The target is a DUF86 domain-containing protein.

Target sequence: MSFSVKAYVCHIADEIDYLLELSAGLERDSFLEDKTLKRSFVRSLEIIGEATKKLPDDFRQQYSQISWKQMAGMRDKLIHDYFGVDYNLVWEVVINQIPLLHQQIQDILNQLQELDPPYPR

Starting binder sequence: GLTPENIQQFQDAYQRFLKEYNEYIAALDGDDEDALEEAESDLEFALWNLEGAIYNMYVALKADQ

Backbone model:
């Protein structure tokens, strides 16, 4: 596995962890009223999407249980040039998808460590 | 366990999925190929979101075991 693929997966994992931390115990109305949280959620989802676009097609086919297309396309669904950001949908994606993605990405990272064994000791 | 929040999140995702499904059905009856492609993409995204809400309910149910 190339180092760049593992690096992009780690970047996705870092943003997922950040979103889980920010959303823990958070209520929807509190999110909708907080400009900093709204910007942070959108920014992290954008980073996830851009990192996903960098993953090779053969890697994504190997882990086809993950909805890579939806992850890569999130920005286009959340941010409209004419209508602005759909923050209700931003909230829904973070609450509904980030916990599942966390599980899926952690499984990949565990498998990448097994496929890329440490140097001889 | 399963919480009122888990159920509300599912209901919200399900209602959004239904909205996108109805728009997709309407686009099938039309002549606008770009509108149909966009409607299909929106429906797929809504279905993805619904999958996550269902996963959260599953996790909540397993936490009682």
């Amino acid at each position: 596995m190339s180092f760049s693929v593992k690096a992009y997966v780690c970047h996705i994992a870092d943003e997922i962890d950040y979103l889980l931390e920010l959303s823990a115990g958070l209520e929807r109305d509190s999110f909708l009223e907080d400009k900093t949280l709204k910007r942070s959620f959108v920014r992290s989802l954008e980073i996830i999407g851009e990192a996903t676009k960098k993953l090779p097609d053969d890697f994504r086919q190997q882990y086809s249980q993950i909805s890579w297309k939806q992850m890569a396309g999130m920005r286009d669904k959340l941010i409209h040039d004419y209508f602005g950001v759909d923050y209700n949908l931003v909230w829904e994606v973070v609450i509904n998808q980030i916990p599942l993605l966390h599980q899926q990405i952690q499984d990949i990272l565990n498998q990448l460590q097994e496929l890329d064994p440490p140097y001889p000791r | 366990g399963l919480t009122p929040e888990n159920i509300q999140q599912f209901q919200d995702a399900y209602q959004r999925f239904l909205k996108e499904y109805n728009e997709y059905i309407a686009a099938l009856d039309g002549d606008d190929e770009d509108a149909l492609e966009e409607a299909e993409s929106d429906l797929e995204f809504a279905l993805w979101n619904l999958e996550g809400a269902i996963y959260n309910m599953y996790v909540a149910l397993k936490a009682d075991q």

All structures and binding outcomes described here are computed predictions, with no experimental measurements behind them.

## Design 1: R16K

The binder's Arg16, on helix 1, forms salt bridges with the target's Asp86 and Glu92 and rests against Leu89. R16K lowers predicted affinity, so the starting design stays.

Lysine keeps only the bridge to Glu92. On helix 2, the binder's Asn49 loses its hydrogen bond to Glu92, and its Ala53 loses contact with the target's Asn96. Charge alone seems insufficient: arginine's longer reach and broad guanidinium group probably let it serve both carboxylates at once.

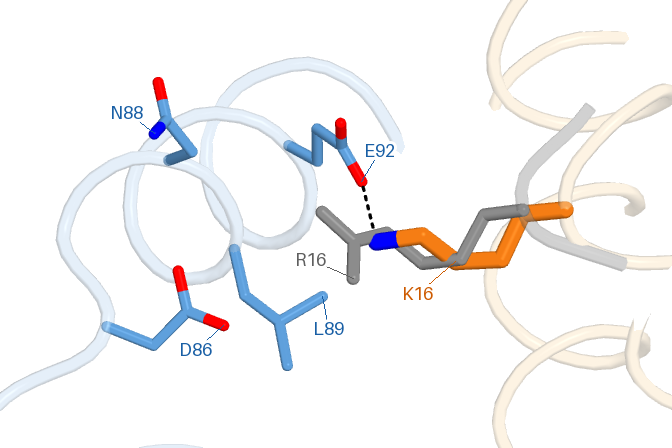
R16K, with the old side chain in gray, the new one in orange, and the target's Asp86, Asn88, Leu89 and Glu92 in blue. Only one of the repeated predictions is pictured each time, with dashes for its possible hydrogen bonds; only those that persist from model to model count as bonds in the text.

## Design 2: R16A

R16A trims the same arginine, the partner of the target's Asp86, Leu89 and Glu92, to a methyl group. The mutation is expected to hurt and is dropped.

Alanine makes no lasting contact with the target, and the binder's Asn49 again loses its hydrogen bond to Glu92. The likely cost is that this acidic patch is left without its positive partner.

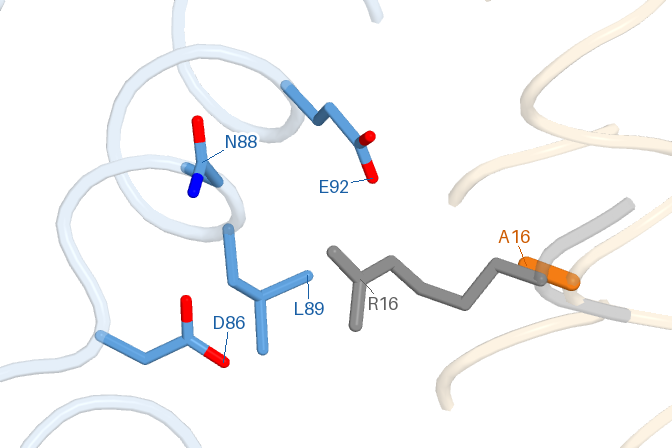
R16A beside the target's Asp86, Asn88, Leu89 and Glu92.

## Design 3: R16N

R16N puts a short, neutral amide in place of the arginine that bridges the target's Asp86 and Glu92. The result is a poorer predicted binder than the starting design, which remains the best so far.

Asn16 has no steady partner, and the binder's Trp48 loses contact with the target's Val93. Asparagine can donate hydrogen bonds to carboxylates, but it appears too short to reach these.

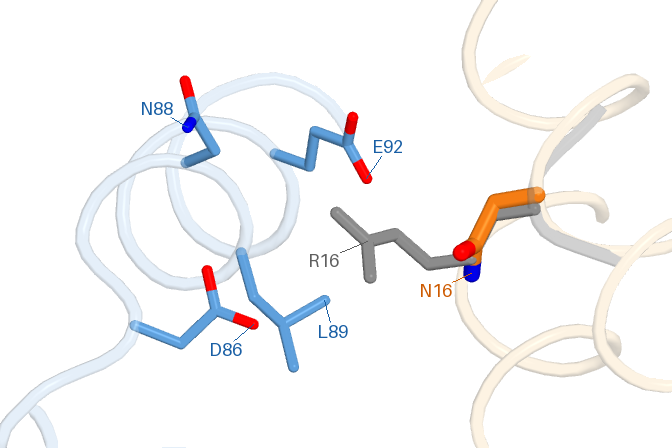
R16N with the target's Asp86, Asn88, Leu89 and Glu92.

## Design 4: D42Q and A53L

D42Q and A53L both alter helix 2, where Asp42 forms a salt bridge with the target's Lys77 and Ala53 lies against the target's Asn96. Together they are predicted to destabilize the complex, and neither is kept.

Gln42 still touches Lys77, without the charge pairing. Leu53 stays against Asn96 and adds a backbone-to-backbone hydrogen bond with it, while the binder's Asn56 gains a hydrogen bond to the Asn96 backbone and contact with the target's Pro99. The lost salt bridge may outweigh these gains, but the leucine could carry its own cost.

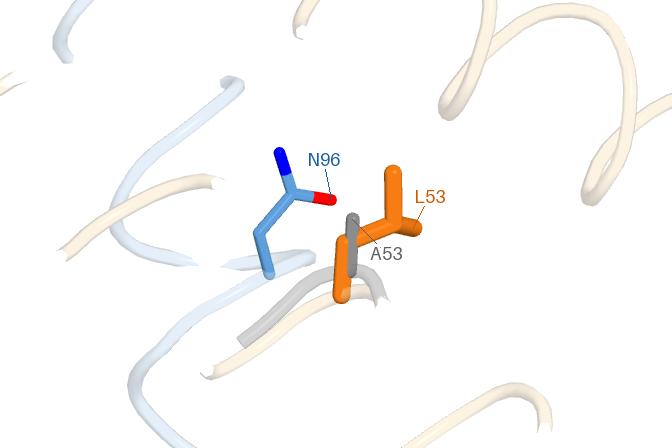
A53L next to the target's Asn96.

## Design 5: Q9N

Gln9, on binder helix 1, leans on the target's Ile95, and Q9N shortens it by a methylene group. Predicted affinity increases, making this the best design so far, and Q9N is carried forward.

Asn9 only grazes the target's Ile95 and Asn96, so the contacts do not explain the gain. One possibility is that the shorter side chain avoids holding a polar amide against a hydrophobic surface.

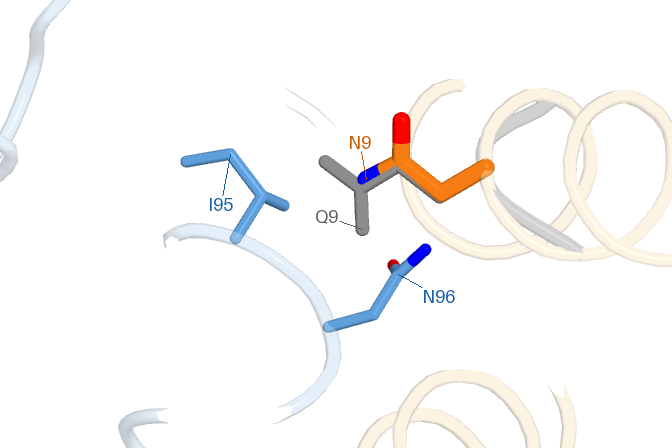
Q9N near the target's Ile95 and Asn96.

## Design 6: E38W and W48R

E38W replaces a helix 2 glutamate that, in the best design so far, pairs with the target's Lys77. W48R replaces a tryptophan that lies across the target's Ser67, Gln70, Met71, Met74, Val93 and Gln97 and hydrogen bonds to Gln97. Predicted affinity decreases sharply, and both mutations are discarded.

Trp38 hardly reaches Lys77, and Arg48 touches only Ser67 and Gln97. Elsewhere, the binder's Arg16, Glu44 and Asn49 lose polar links to the target's Asp86, Lys69 and Asn96, respectively. A charged side chain probably suits the methionine-rich patch poorly, although the lost Lys77 bridge may share the blame.

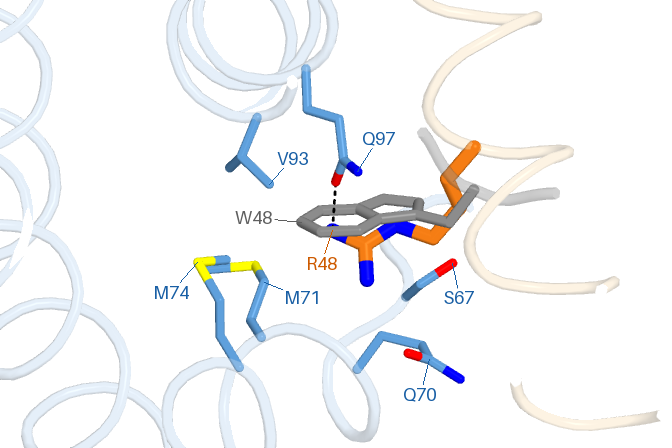
W48R among the target's Ser67, Gln70, Met71, Met74, Val93 and Gln97.

## Design 7: D64A

D64A removes a charge near the binder's C terminus, where Asp64 has no regular contact with the target. Predicted affinity is essentially unchanged, and the mutation is not adopted.

Ala64 finds no partner either, which suggests that this end of helix 2 contributes little to the interface.

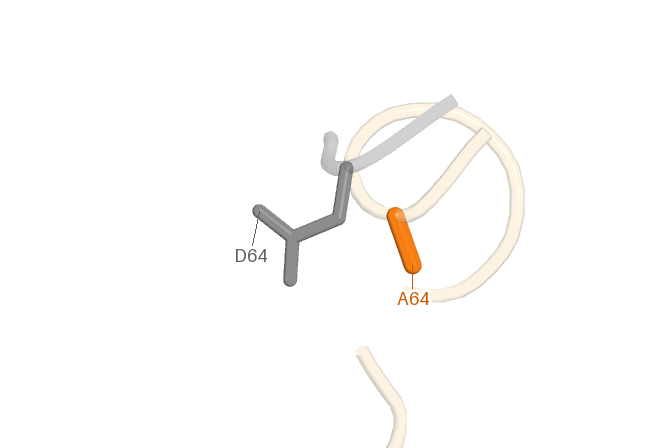
D64A, with no target residue close enough to be drawn.

## Design 8: R16M and Y55H

R16M removes the charge from the binder position that engages the target's Asp86, Leu89 and Glu92. Y55H puts a smaller ring where the binder's Tyr55 meets the target's Leu100. The pair is expected to hurt binding and is set aside.

Met16 keeps the Leu89 contact but neither salt bridge, and His55 still touches Leu100. The binder's Asp12 now sits near the like-charged Glu92, while its Phe45 and Asn49 lose packing against the target's Gln70 and Glu92, respectively. Given the earlier single mutations, losing arginine is the likelier cause; the effect of histidine is unresolved.

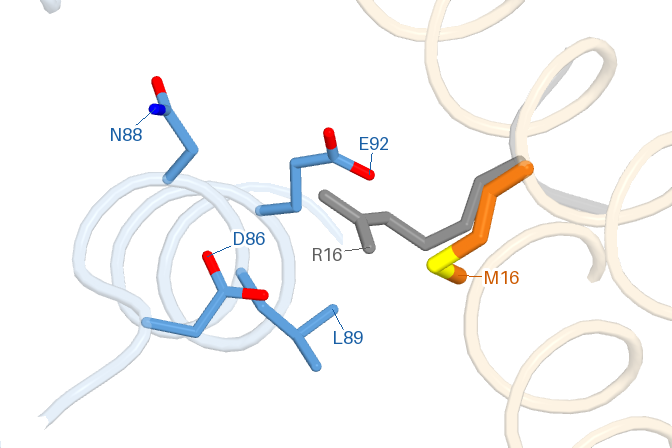
R16M facing the target's Asp86, Asn88, Leu89 and Glu92.

## Design 9: E51D and Y55W

The binder's Glu51 and Tyr55, a turn apart on helix 2, both touch the target's Leu100. E51D shortens the first and Y55W enlarges the second. Predicted affinity stays about level, so the Q9N design remains the best so far.

Trp55 spreads over the target's Pro99, Leu100 and Gln103, whereas Asp51 leaves Leu100 and merely brushes Gln97. A gain and a loss may cancel, or neither mutation may matter much.

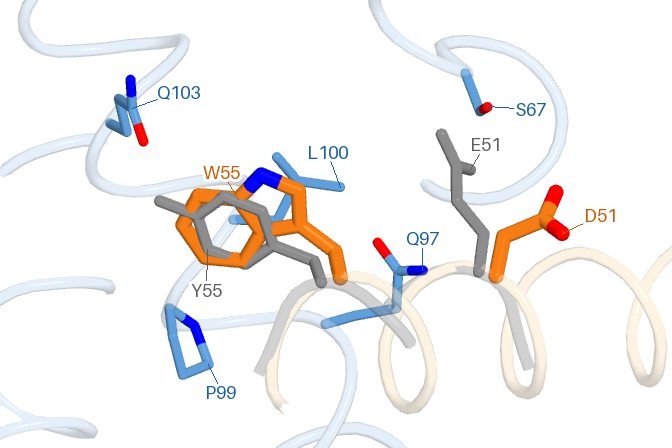
Y55W and E51D with the target's Ser67, Gln97, Pro99, Leu100 and Gln103.

## Design 10: F45R and A53M

F45R replaces a helix 2 ring nestled among the target's Gln70, Met74, Lys77, Leu89 and Val93. A53M lengthens the small binder residue beside the target's Asn96. This is a far poorer predicted binder, and it goes no further.

The binder can no longer be placed reliably on the target, so no new contacts can be described. Forcing a positive charge into a largely hydrophobic site beside Lys77 is a plausible cause, though a contribution from Met53 cannot be excluded.

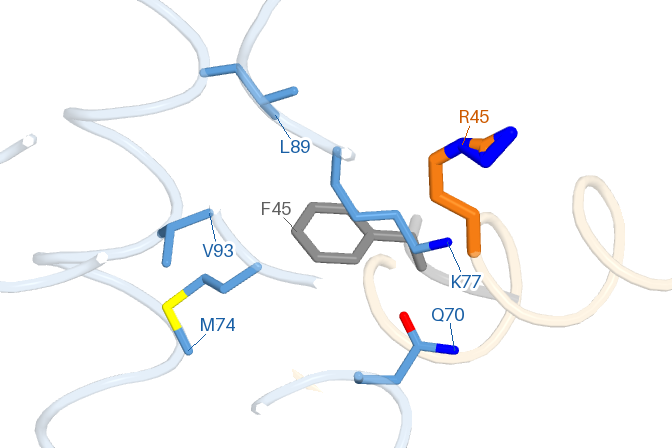
F45R and the target's Gln70, Met74, Lys77, Leu89 and Val93.

## Design 11: Y58E

Tyr58, late in binder helix 2, makes no consistent contact with the target, and Y58E exchanges it for an acid. The mutation is expected neither to help nor to hurt, and it is left out.

Glu58 also stays clear of the target. Tolerance of such different chemistry suggests a position outside the binding surface.

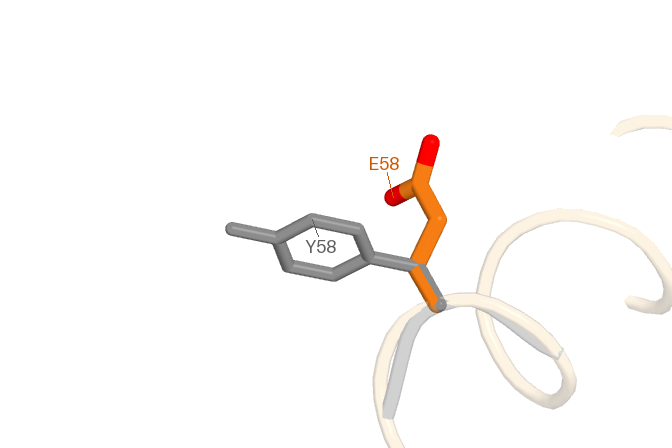
Y58E, with no target residue near enough to show.

## Design 12: N56E

The binder's Asn56 hydrogen bonds to the backbone of the target's Ile95. With N56E, predicted affinity is lower, so asparagine stays.

Glu56 lies against the target's Pro99 instead, and the binder's Asn49 loses its packing against the target's Glu92. The amide probably donates its hydrogen bond to a backbone carbonyl, something a charged carboxylate cannot do.

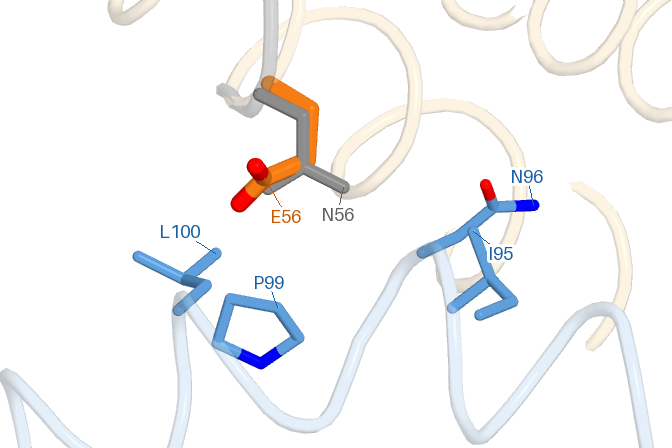
N56E alongside the target's Ile95, Asn96, Pro99 and Leu100.

## Design 13: R16K

R16K returns, now in the binder carrying Q9N, where Arg16 still engages the target's Asp86, Leu89 and Glu92. It is again predicted to destabilize the complex and is rejected.

This time lysine holds no steady target contact, and the binder's Asn49 loses its hydrogen bonds to the target's Glu92 and Asn96, along with its packing on Glu92. The repeat supports the inference that arginine's shape matters as well as its charge.

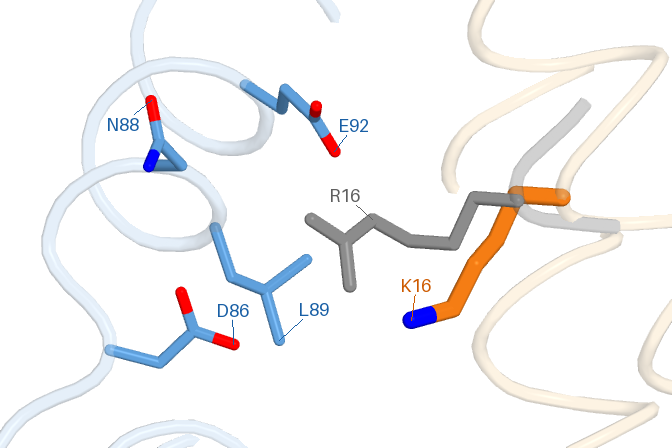
R16K shown with the target's Asp86, Asn88, Leu89 and Glu92.

## Design 14: E38K and S41V

The target's Lys77 forms a salt bridge with the binder's Glu38 and a hydrogen bond with the binder's Ser41. E38K reverses that charge, and S41V removes the hydroxyl. Predicted affinity is much lower, and neither mutation is retained.

Neither new side chain keeps hold of the target, and Lys77 picks up a salt bridge with the binder's Glu20, which does not appear to compensate. Lys77 seems to favor acidic and polar neighbors on helix 2, but the loss cannot be divided between the two mutations.

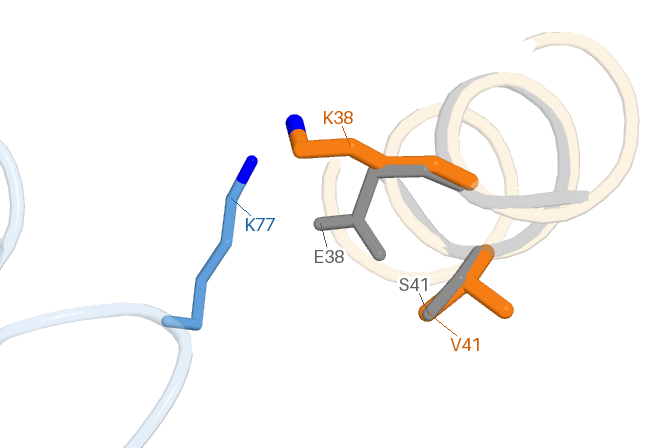
S41V and E38K around the target's Lys77.

## Design 15: W48L and E51T

W48L shrinks the binder tryptophan that covers the target's Ser67, Gln70, Met71, Met74 and Val93 and hydrogen bonds to Gln97. E51T shortens the binder glutamate touching the target's Leu100. The outcome is a comparable predicted binder, and the best design so far is unchanged.

Leu48 contacts only Ser67 and Gln70, Thr51 scarcely meets Leu100, and the binder's Glu44 loses its bridge to the target's Lys69. The contacts do not explain why so much can be lost so cheaply. Position 48 may accept a smaller hydrophobe more readily than a charge, though both its variants come with a second mutation.

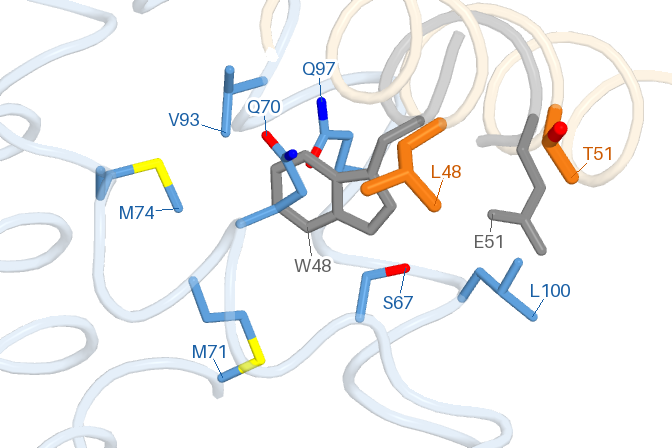
W48L and E51T with the target's Ser67, Gln70, Met71, Met74, Val93, Gln97 and Leu100.

## Design 16: E44K

E44K reverses the charge of the binder's Glu44, which forms a salt bridge with the target's Lys69. Predicted affinity hardly moves, and glutamate is retained.

Lys44 loses the bridge and only skims the target's Gln70. The original pair may be exposed to water, where salt bridges often add little and a flexible lysine can turn away from a like charge.

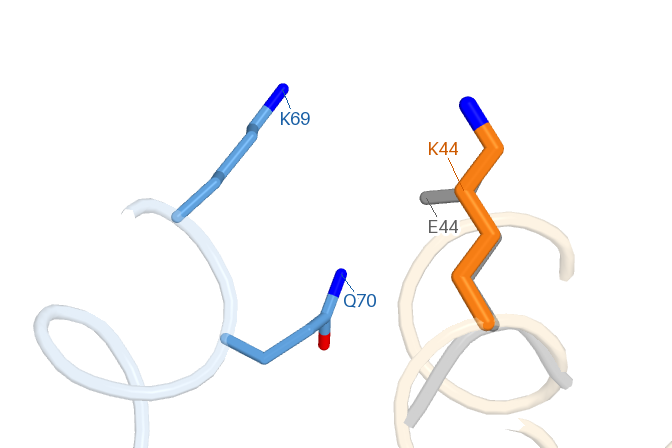
E44K near the target's Lys69 and Gln70.

## Design 17: A53L

A53L, this time alone, enlarges the binder alanine that sits against the target's Asn96. Predicted affinity decreases, so alanine stays.

As in design 4, Leu53 touches Asn96 and makes a backbone hydrogen bond with it, and the binder's Asn56 bonds to the Asn96 backbone. However, the binder's Asn49 loses its packing against the target's Glu92. The extra bulk may shift the helix enough to offset the new bonds, which also means D42Q need not account for the earlier loss.

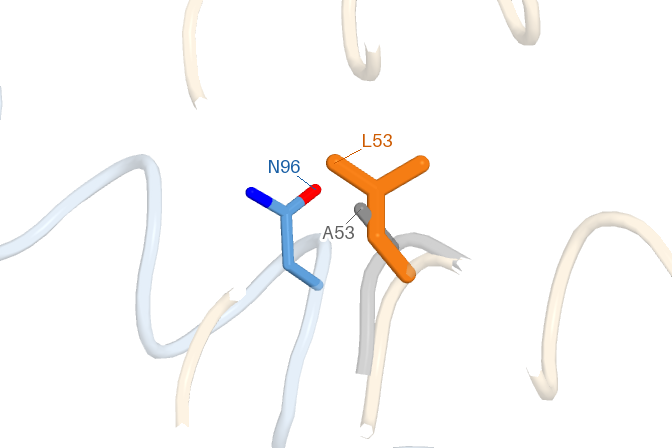
A53L against the target's Asn96.

## Design 18: E40R and N49V

E40R reverses the charge of a helix 2 residue with no steady target contact. N49V replaces the binder asparagine that hydrogen bonds to the target's Glu92 and Asn96 and lies against Glu92. The pair is predicted to stabilize the complex, and both mutations are kept.

Arg40 still has no regular partner. Val49 fits against Glu92 and Asn96 without those hydrogen bonds, and the binder's Glu51 gains one to the target's Gln97. Valine may fill this space at a lower desolvation cost than an amide, but a longer-range electrostatic effect of Arg40 is also possible, so neither can be credited alone.

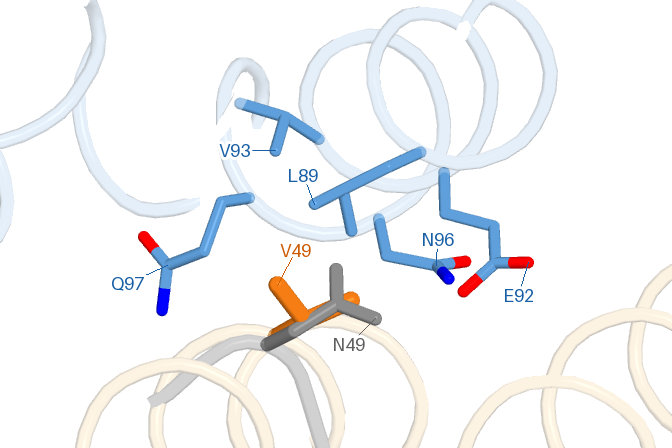
N49V among the target's Leu89, Glu92, Val93, Asn96 and Gln97.

## The final design and what the target favors

Design 18 is the best overall. It carries Q9N, E40R and N49V, and its predicted affinity is far higher than that of the starting design, with a confidently modelled interface.

Final binder sequence: GLTPENIQNFQDAYQRFLKEYNEYIAALDGDDEDALEEARSDLEFALWVLEGAIYNMYVALKADQ

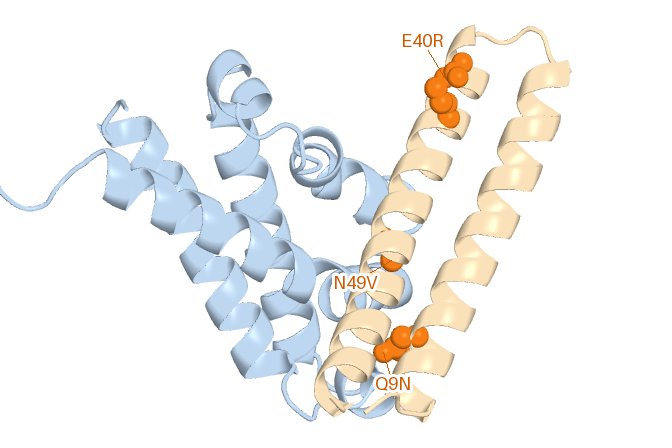
The final complex, with the target in pale blue, the binder in pale orange, and side chains that differ from the start as orange spheres.

The predictions favor a hydrophobic center on binder helix 2. Phe45 sits against the target's Met74, Leu89 and Val93, and Trp48 covers the target's Met71, Met74 and Leu101 while bonding to Gln97. Leucine at 48 is tolerated alongside E51T, whereas both designs with arginine at 45 or 48 fare much worse, each with a second mutation. Valine at 49 is favored together with Arg40.

Around that center, the clearest preference is for arginine at binder position 16, spanning the target's Asp86 and Glu92; even lysine falls short. The predictions also favor keeping the binder's Glu38, Ser41 and Asp42 acidic or polar near the target's Lys77. Along the target's Ile95 and Asn96, they favor the shorter amide of Asn9, the small side chain of Ala53 and the hydrogen bond of Asn56, so bulk at 53 and an acid at 56 are best avoided.

The edges look more permissive. The binder's Tyr55 covers the target's Pro99 and Leu100, and tryptophan is tolerated there alongside E51D. The binder's Asp12 pairs with the target's Arg28 in the final model, but its value is untested. Binder positions 44, 58 and 64 accept the mutations tried with little change in predicted affinity, even though Glu44 forms a salt bridge. Added contacts alone are a poor guide here: the predictions favor preserving the hydrophobic center, Arg16 and the partners of the target's Lys77.